Mutations in a minibinder against a bacterial superoxide dismutase

Target, superoxide dismutase from a Rhodospirillaceae bacterium: MKILAISKRPPGATADRLAALAVDEAARVWALQCEGTIREIYFCAERPAAVVILECADGDEARDILATLPMVEAGVLDFDILPLQPFDHYERLFRDEFKR

Starting binder, 65 residues: SIEELIKEVYATIEKLSENYRELFEKALNALIKRYDNGEISDEQFIRMLRQALEAMKAIIEQEAV

Computed backbone of the complex, before any changes:
């Protein structure tokens, strides 16, 4: 299933601590993309947050996967995890009540 | 051009220390399998290979102290 994860900074996550881990973090993210676990990853244009789309079984698995990131292990990055479901509002286009 | 890019990625992996080399080799093998299975487009594959080169160049510069 698709999982949305949005990063957030715990208290004490300084720029220097993040910079020290940045290369190892990028290497781990790239490996997860290669495996098909991370499908898409972006930085928000207007706030200091990463947005990750994962493909895995559920939100607990997504949390376990993200816990392997060096910045998460070091306590300088955390994620809000939002399991997703298909957009179902297209069915409204075929409801008989719109034929009136 | 994809074959040349793959050769460049492998050659760059050889310059890494053992920990990084193992990581990138394992991940690259997984990426190639997905590409060969038709799960990844040519454009996606090329982008991922170029991202690997950028990441490895940064690692090599760090290790050159």
């Amino acid at each position: 299933m698709k999982i949305l994860a949005i990063s957030k900074r715990p208290p004490g996550a300084t720029a220097d601590r993040l910079a020290a881990l940045a290369v190892d973090e990028a290497a781990r993210v790239w490996a997860l993309q290669c495996e098909g676990t991370i499908r898409e990853i972006y930085f928000c244009a207007e706030r200091p947050a990463a947005v990750v789309i994962l493909e895995c079984a559920d939100g607990d698995e997504a949390r376990d996967i993200l816990a392997t990131l060096p910045m998460v292990e070091a306590g300088v990055l955390d994620f809000d995890i939002l399991p997703l479901q298909p957009f179902d509002h297209y069915e409204r286009l075929f409801r008989d009540e719109f034929k009136r | 051009s994809i074959e040349e890019l793959i050769k460049e990625v492998y050659a760059t992996i050889e310059k890494l220390s053992e920990n990084y080399r193992e990581l990138f080799e394992k991940a690259l093998n997984a990426l190639i399998k997905r590409y060969d299975n038709g799960e990844i487009s040519d454009e996606q594959f090329i982008r991922m290979l170029r991202q690997a080169l950028e990441a490895m160049k940064a690692i090599i510069e760090q290790e050159a102290v």

The site comprised a target helix bearing Val23, Asp24, Ala26, Ala27, Trp30, Ala31, Gln33, Cys34 and Glu35, with loop residue Gly36 and strand residue Arg39 nearby. The binder met it with its second and third helices. All structures and outcomes were computed, and none was confirmed by experiment. Each trial mutated the baseline, the best design up to that point.

Trial 1. Binder alanine 27, which lay against target Trp30, Ala31 and Cys34, was changed to valine, and alanine 30, against target Glu35, to lysine. The predicted effect on binding was strongly unfavorable. No reliable pose emerged. Branched valine may have crowded a tight spot, and any attraction of lysine to Glu35 evidently did not compensate.

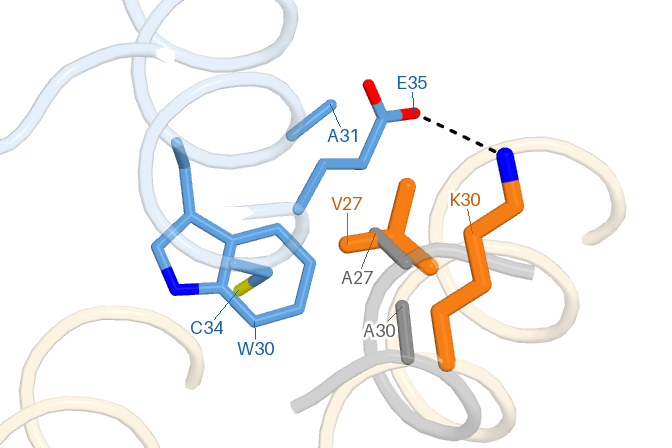
Alanine 27 to valine and alanine 30 to lysine near target Trp30, Ala31, Cys34 and Glu35 (old side chains gray, new orange, target blue). In every panel, a dashed line is a polar contact in that particular model; only those that persist from model to model count as bonds in the text.

Trial 2. Binder leucine 31, touching target Cys34, became lysine. Methionine 48, which contacted target Trp30, Gln33 and Cys34 and hydrogen-bonded to Trp30 through its backbone, became phenylalanine. The changes seemed to hurt predicted binding badly. The binder could not be placed with confidence, perhaps because a charge and a rigid ring fitted poorly around Cys34.

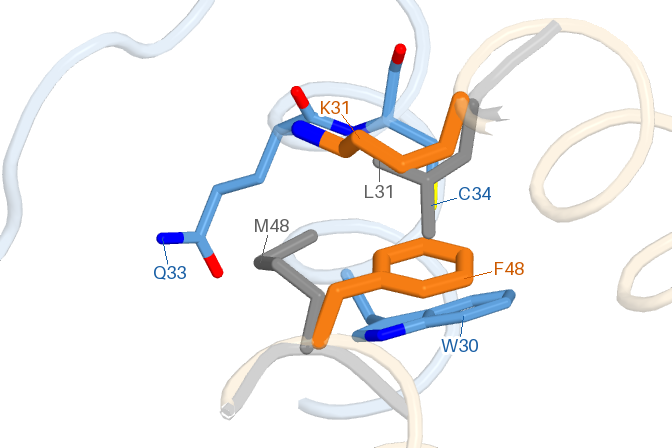
Leucine 31 to lysine and methionine 48 to phenylalanine, overlaid on the baseline pose, with target Trp30, Gln33 and Cys34.

Trial 3. Binder alanine 27 and leucine 31, which shared target Cys34, were both changed to isoleucine. This was a large predicted loss, with no dependable pose. Isoleucine, like valine, branches next to the backbone, which may have kept the helices apart.

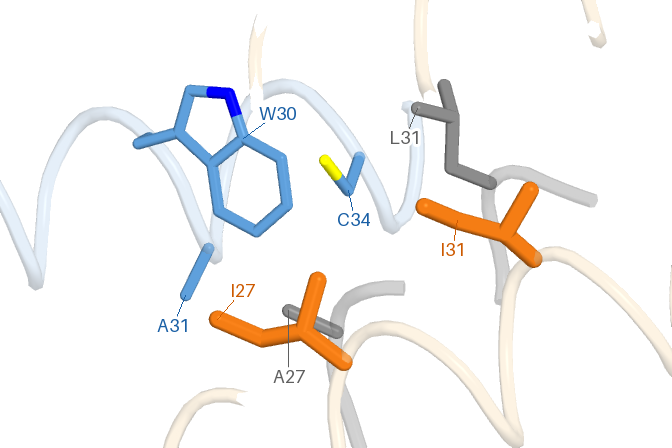
Alanine 27 and leucine 31 to isoleucine, with target Trp30, Ala31 and Cys34.

Trial 4. Binder alanine 27 to valine was paired with methionine 48 to glutamine; both original residues touched target Trp30 and Cys34. The computed verdict was strongly unfavorable, and the pose was uncertain. Valine was again suspect, though polar glutamine may also have been a poor cover for the tryptophan ring.

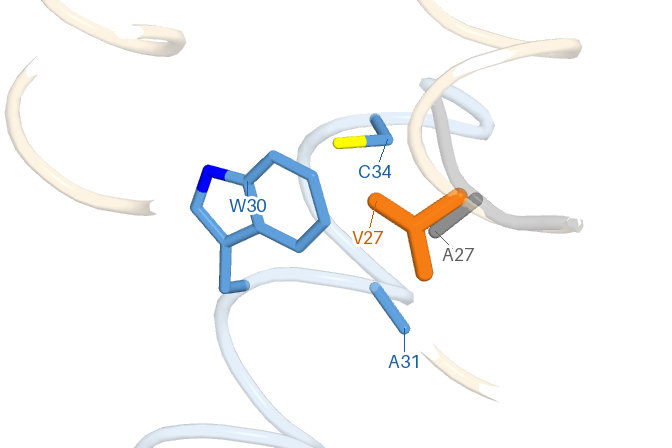
Alanine 27 to valine, overlaid on the baseline pose, with target Trp30, Ala31 and Cys34.

Trial 5. Binder phenylalanine 24, against target Ala27 and Trp30, became methionine, and isoleucine 59, against target Val23, became tyrosine. The changes appeared to hurt modelled binding. Both new residues kept those partners. Binder Tyr20 gained contact with target Val23 and Ala27, while binder Ala30 lost target Glu35. These shifts offered no clear explanation.

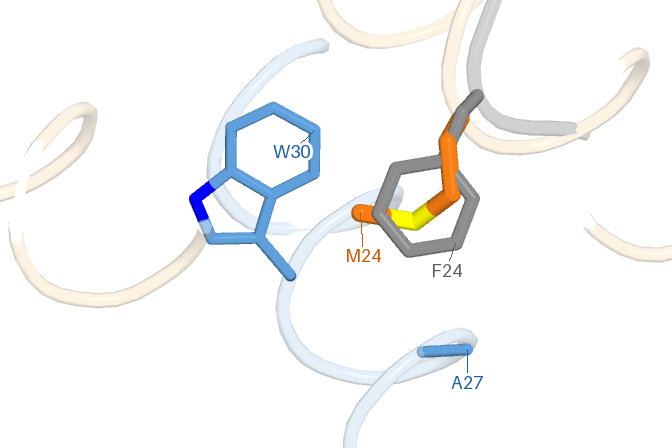
Phenylalanine 24 to methionine, with target Ala27 and Trp30.

Trial 6. Binder alanine 27, against target Trp30, Ala31 and Cys34, became proline, and alanine 52, against Trp30, became glycine. The pair was a predicted gain and became the baseline. Pro27 kept all three partners, whereas Gly52 only grazed Trp30. Binder Leu23 lost target Ala27, and binder Arg34 lost target Gly36. Both new residues usually destabilize helices, but a compact ring may have fitted where branched side chains had not, or glycine may have eased crowding.

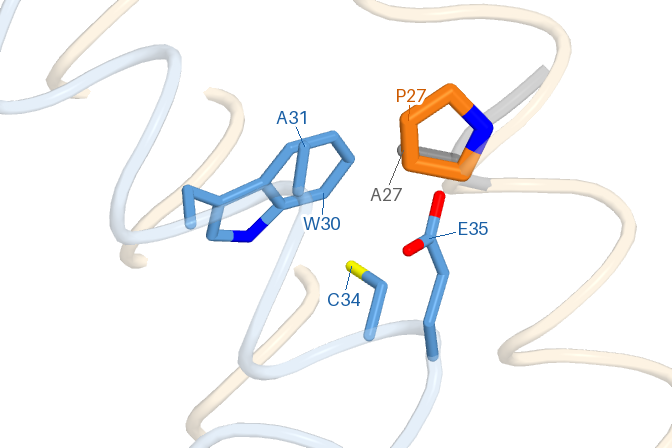
Alanine 27 to proline, with target Trp30, Ala31, Cys34 and Glu35.

Trial 7. Binder glutamate 4, without lasting target contact in the first helix, became aspartate, and isoleucine 59, against target Val23, became serine. The prediction was favorable, and both mutations were carried forward. Asp4 stayed off the interface and Ser59 scarcely reached Val23. However, binder Met56 now met target Trp30 and binder Gln62 hydrogen-bonded to target Asp24, so the third helix may have settled differently.

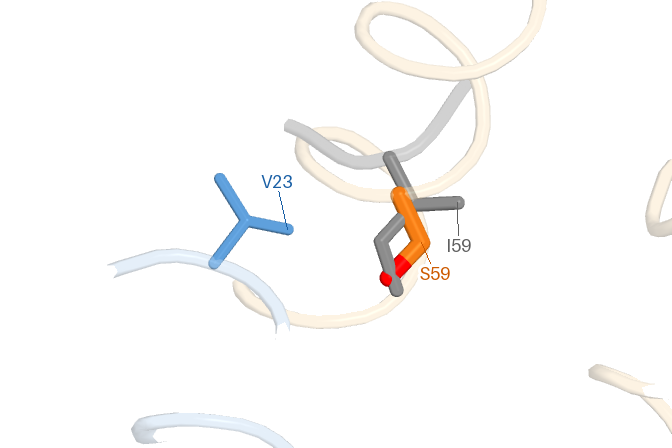
Isoleucine 59 to serine, with target Val23.

Trial 8. Binder phenylalanine 24 to methionine was combined with methionine 48 to glutamine, replacing residues that both lay against target Trp30. Predicted binding seemed to suffer greatly, and no credible pose remained. Every replacement of Met48 so far had accompanied a large loss, suggesting a need for its flexible, nonpolar side chain.

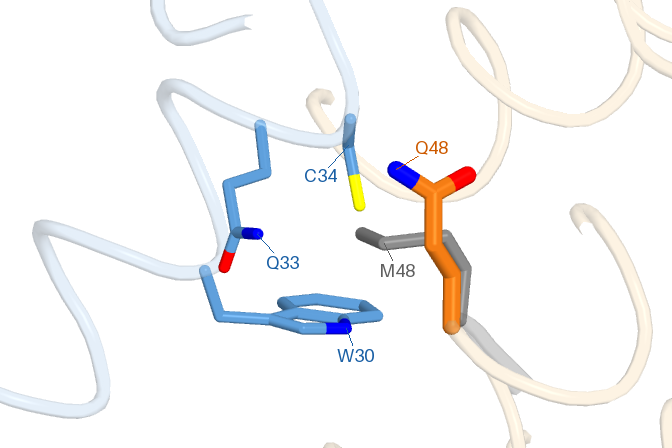
Methionine 48 to glutamine, overlaid on the baseline pose, with target Trp30, Gln33 and Cys34.

Trial 9. Binder phenylalanine 24, against target Ala27 and Trp30, became leucine, and alanine 58, against target Val23, became serine. The result was a large computed loss without a reliable pose. Leucine may have fitted Trp30 poorly, or serine's hydroxyl may have been unwelcome beside nonpolar Val23.

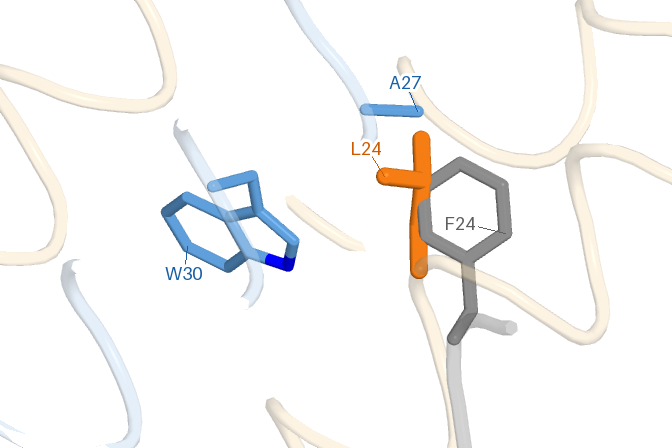
Phenylalanine 24 to leucine, with target Ala27 and Trp30.

Trial 10. Binder glutamine 51, which brushed target Trp30 and Gln33, became isoleucine, and serine 59, which brushed target Val23, became tyrosine. The predicted effect was neutral, and the baseline stood. Ile51 and binder Leu28 met Trp30, while Tyr59 lay on target Val23 and Ala27 and hydrogen-bonded to Asp24. Binder Phe24, Met48 and Met56 lost target Ala27, Cys34 and Trp30, respectively, possibly cancelling those additions.

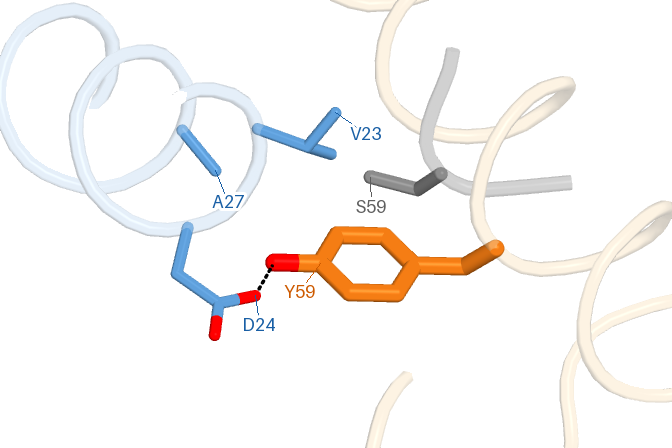
Serine 59 to tyrosine, with target Val23, Asp24 and Ala27.

Trial 11. Binder leucine 28, marginally touching target Trp30, became isoleucine, and arginine 34 became phenylalanine. The arginine had hydrogen-bonded to the backbone of target Gln33 and Cys34 and lay by Glu35 and Gly36. The changes seemed to hurt modelled binding severely, leaving the pose unresolved. Phenylalanine cannot donate those bonds, which probably mattered more than relieving repulsion from target Arg39.

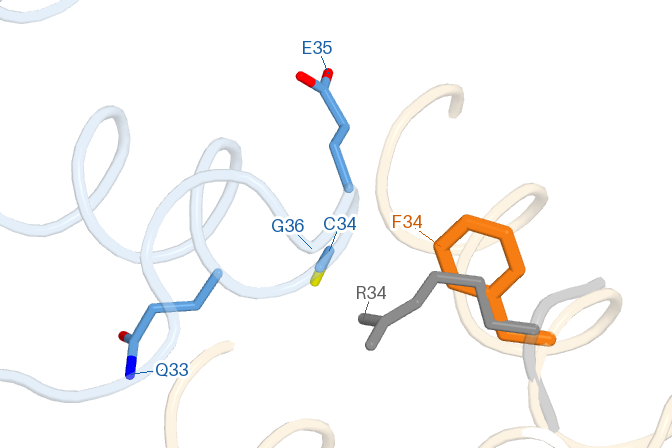
Arginine 34 to phenylalanine, overlaid on the baseline pose, with target Gln33, Cys34, Glu35 and Gly36.

Trial 12. Binder alanine 30, against target Glu35, became serine, and leucine 31, against target Cys34, became phenylalanine. This was a large predicted loss. Phe31 kept Cys34, but Ser30 had no lasting contact and the pose moved, bringing binder Val9 onto target Trp30 and binder Tyr20 onto target Val23 and Asp24. Hydrogen bonds from binder Arg34 to target Gln33 and binder Met48 to Trp30 disappeared, perhaps because the larger ring displaced the binder.

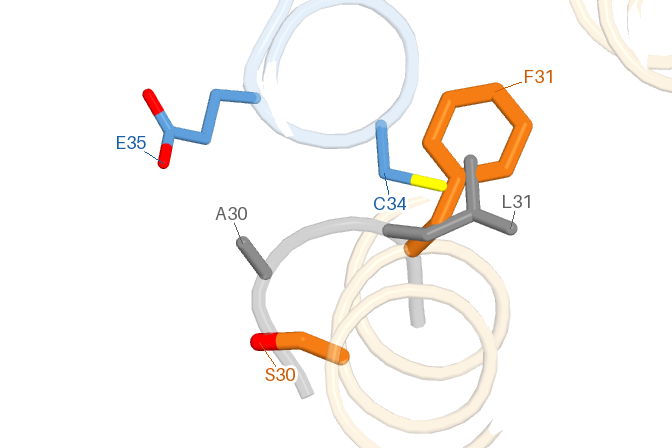
Alanine 30 to serine and leucine 31 to phenylalanine, with target Cys34 and Glu35.

Trial 13. Binder leucine 28, at the fringe of target Trp30, became phenylalanine, and alanine 30, against target Glu35, became leucine. The computed verdict was strongly unfavorable. The new residues packed against Trp30 and Glu35, respectively, but binder Arg34 lost its bond to target Gln33 and binder Met56 left Trp30. Added bulk may have disturbed the fit.

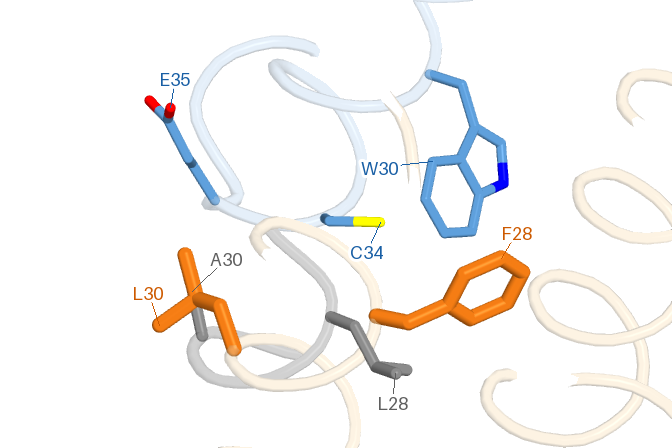
Leucine 28 to phenylalanine and alanine 30 to leucine, with target Trp30, Cys34 and Glu35.

Trial 14. Binder glycine 52, grazing target Trp30, became valine, and glutamine 62, which touched target Val23 and hydrogen-bonded to Asp24, became tryptophan. Predicted binding appeared to suffer heavily. Val52 met Trp30, but Trp62 found no steady partner. Despite new contacts from binder Tyr20, Leu23 and Phe24, binder Ala30 lost target Glu35 and binder Arg34 lost its bond to target Gln33. Valine may have wedged the interface open.

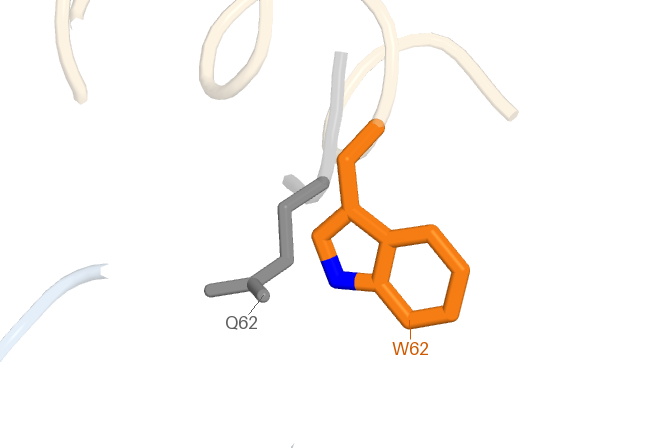
Glutamine 62 to tryptophan, with the old binder overlaid on the new pose and no target residue near enough to draw.

Trial 15. Binder arginine 34, bonded to the backbone of target Gln33 and Cys34, became leucine, and serine 59, just reaching target Val23, became aspartate. The pair was a large modelled loss and gave no trustworthy pose. Arginine's hydrogen-bond donors were again removed, and aspartate may also have repelled target Asp24.

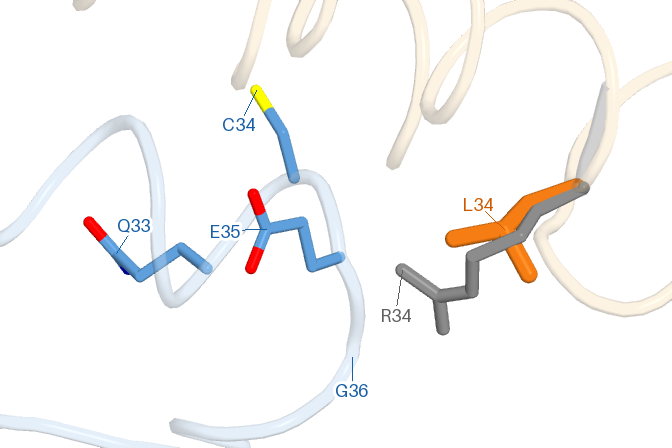
Arginine 34 to leucine, overlaid on the baseline pose, with target Gln33, Cys34, Glu35 and Gly36.

Trial 16. Binder tyrosine 20, hydrogen-bonded to target Asp24, became lysine, and alanine 55, which lacked lasting target contact, became isoleucine. The prediction was favorable, and this became the baseline. Ile55 reached target Ala26, Ala27 and Trp30, while Lys20 had no steady partner. Binder Met56 left Trp30, and binder Gln62 lost its bond to Asp24. Filling a nonpolar gap plausibly outweighed these losses, although isoleucine was not tested alone.

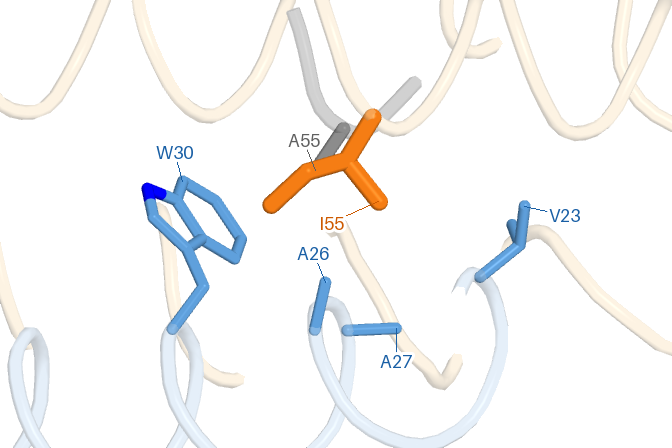
Alanine 55 to isoleucine, with target Val23, Ala26, Ala27 and Trp30.

Trial 17. Binder phenylalanine 24, against target Ala27 and Trp30, became methionine, and serine 59, barely reaching target Val23, became tyrosine. The changes seemed to do little to predicted binding and were not kept. Met24 retained only Trp30, while Tyr59 covered target Val23, Asp24 and Ala27 and hydrogen-bonded to Asp24. The same two residues had fared worse in trial 5, suggesting that their effect depended on the surrounding sequence.

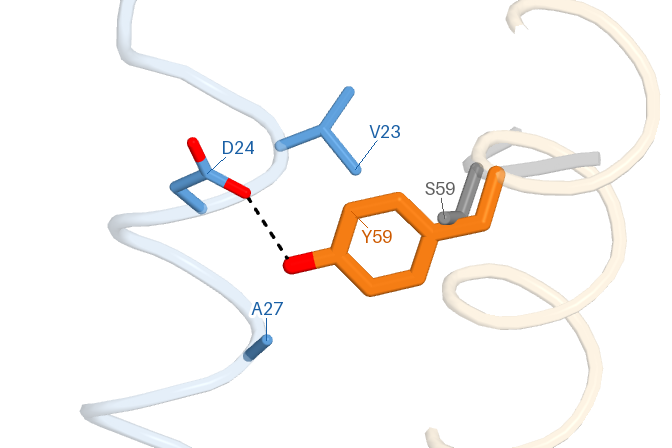
Serine 59 to tyrosine, with target Val23, Asp24 and Ala27.

Trial 18. Binder alanine 30, against target Glu35, became phenylalanine, and isoleucine 55, against target Ala26, Ala27 and Trp30, became aspartate. This was a large predicted loss, with no convincing pose. Burying a charge on that nonpolar patch was probably costly, and phenylalanine may have added crowding.

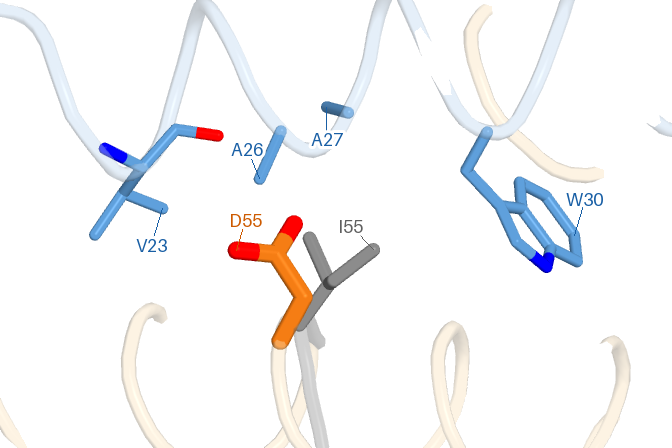
Isoleucine 55 to aspartate, overlaid on the baseline pose, with target Val23, Ala26, Ala27 and Trp30.

The best design came from trial 16 and retained the mutations of trials 6 and 7. It was predicted to bind far better than the start, with a confidently modelled interface.

Final binder: SIEDLIKEVYATIEKLSENKRELFEKPLNALIKRYDNGEISDEQFIRMLRQGLEIMKASIEQEAV

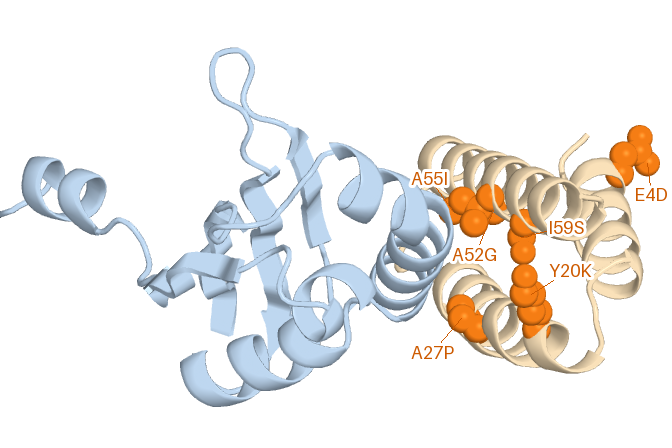
The final complex, with the target pale blue, the binder pale orange and side chains differing from the start as orange spheres.

The predictions favored enclosing target Trp30 and its neighbors with closely fitting nonpolar side chains: binder Phe24, compact Pro27, Leu31, flexible Met48 and Ile55, with small glycine at 52. Near the end of the target helix, they favored a small alanine at binder position 30 and a hydrogen-bond donor, Arg34, for the target backbone. Binder Ala58 and Gln62 covered target Val23, while position 59 accepted serine or tyrosine.

Because mutations came in pairs, individual assignments remained inferences. The predictions argued against valine or isoleucine at binder position 27, extra bulk at 30, 31 or 52, nonpolar replacements at 34, and polar or charged groups at 31, 48 or 55.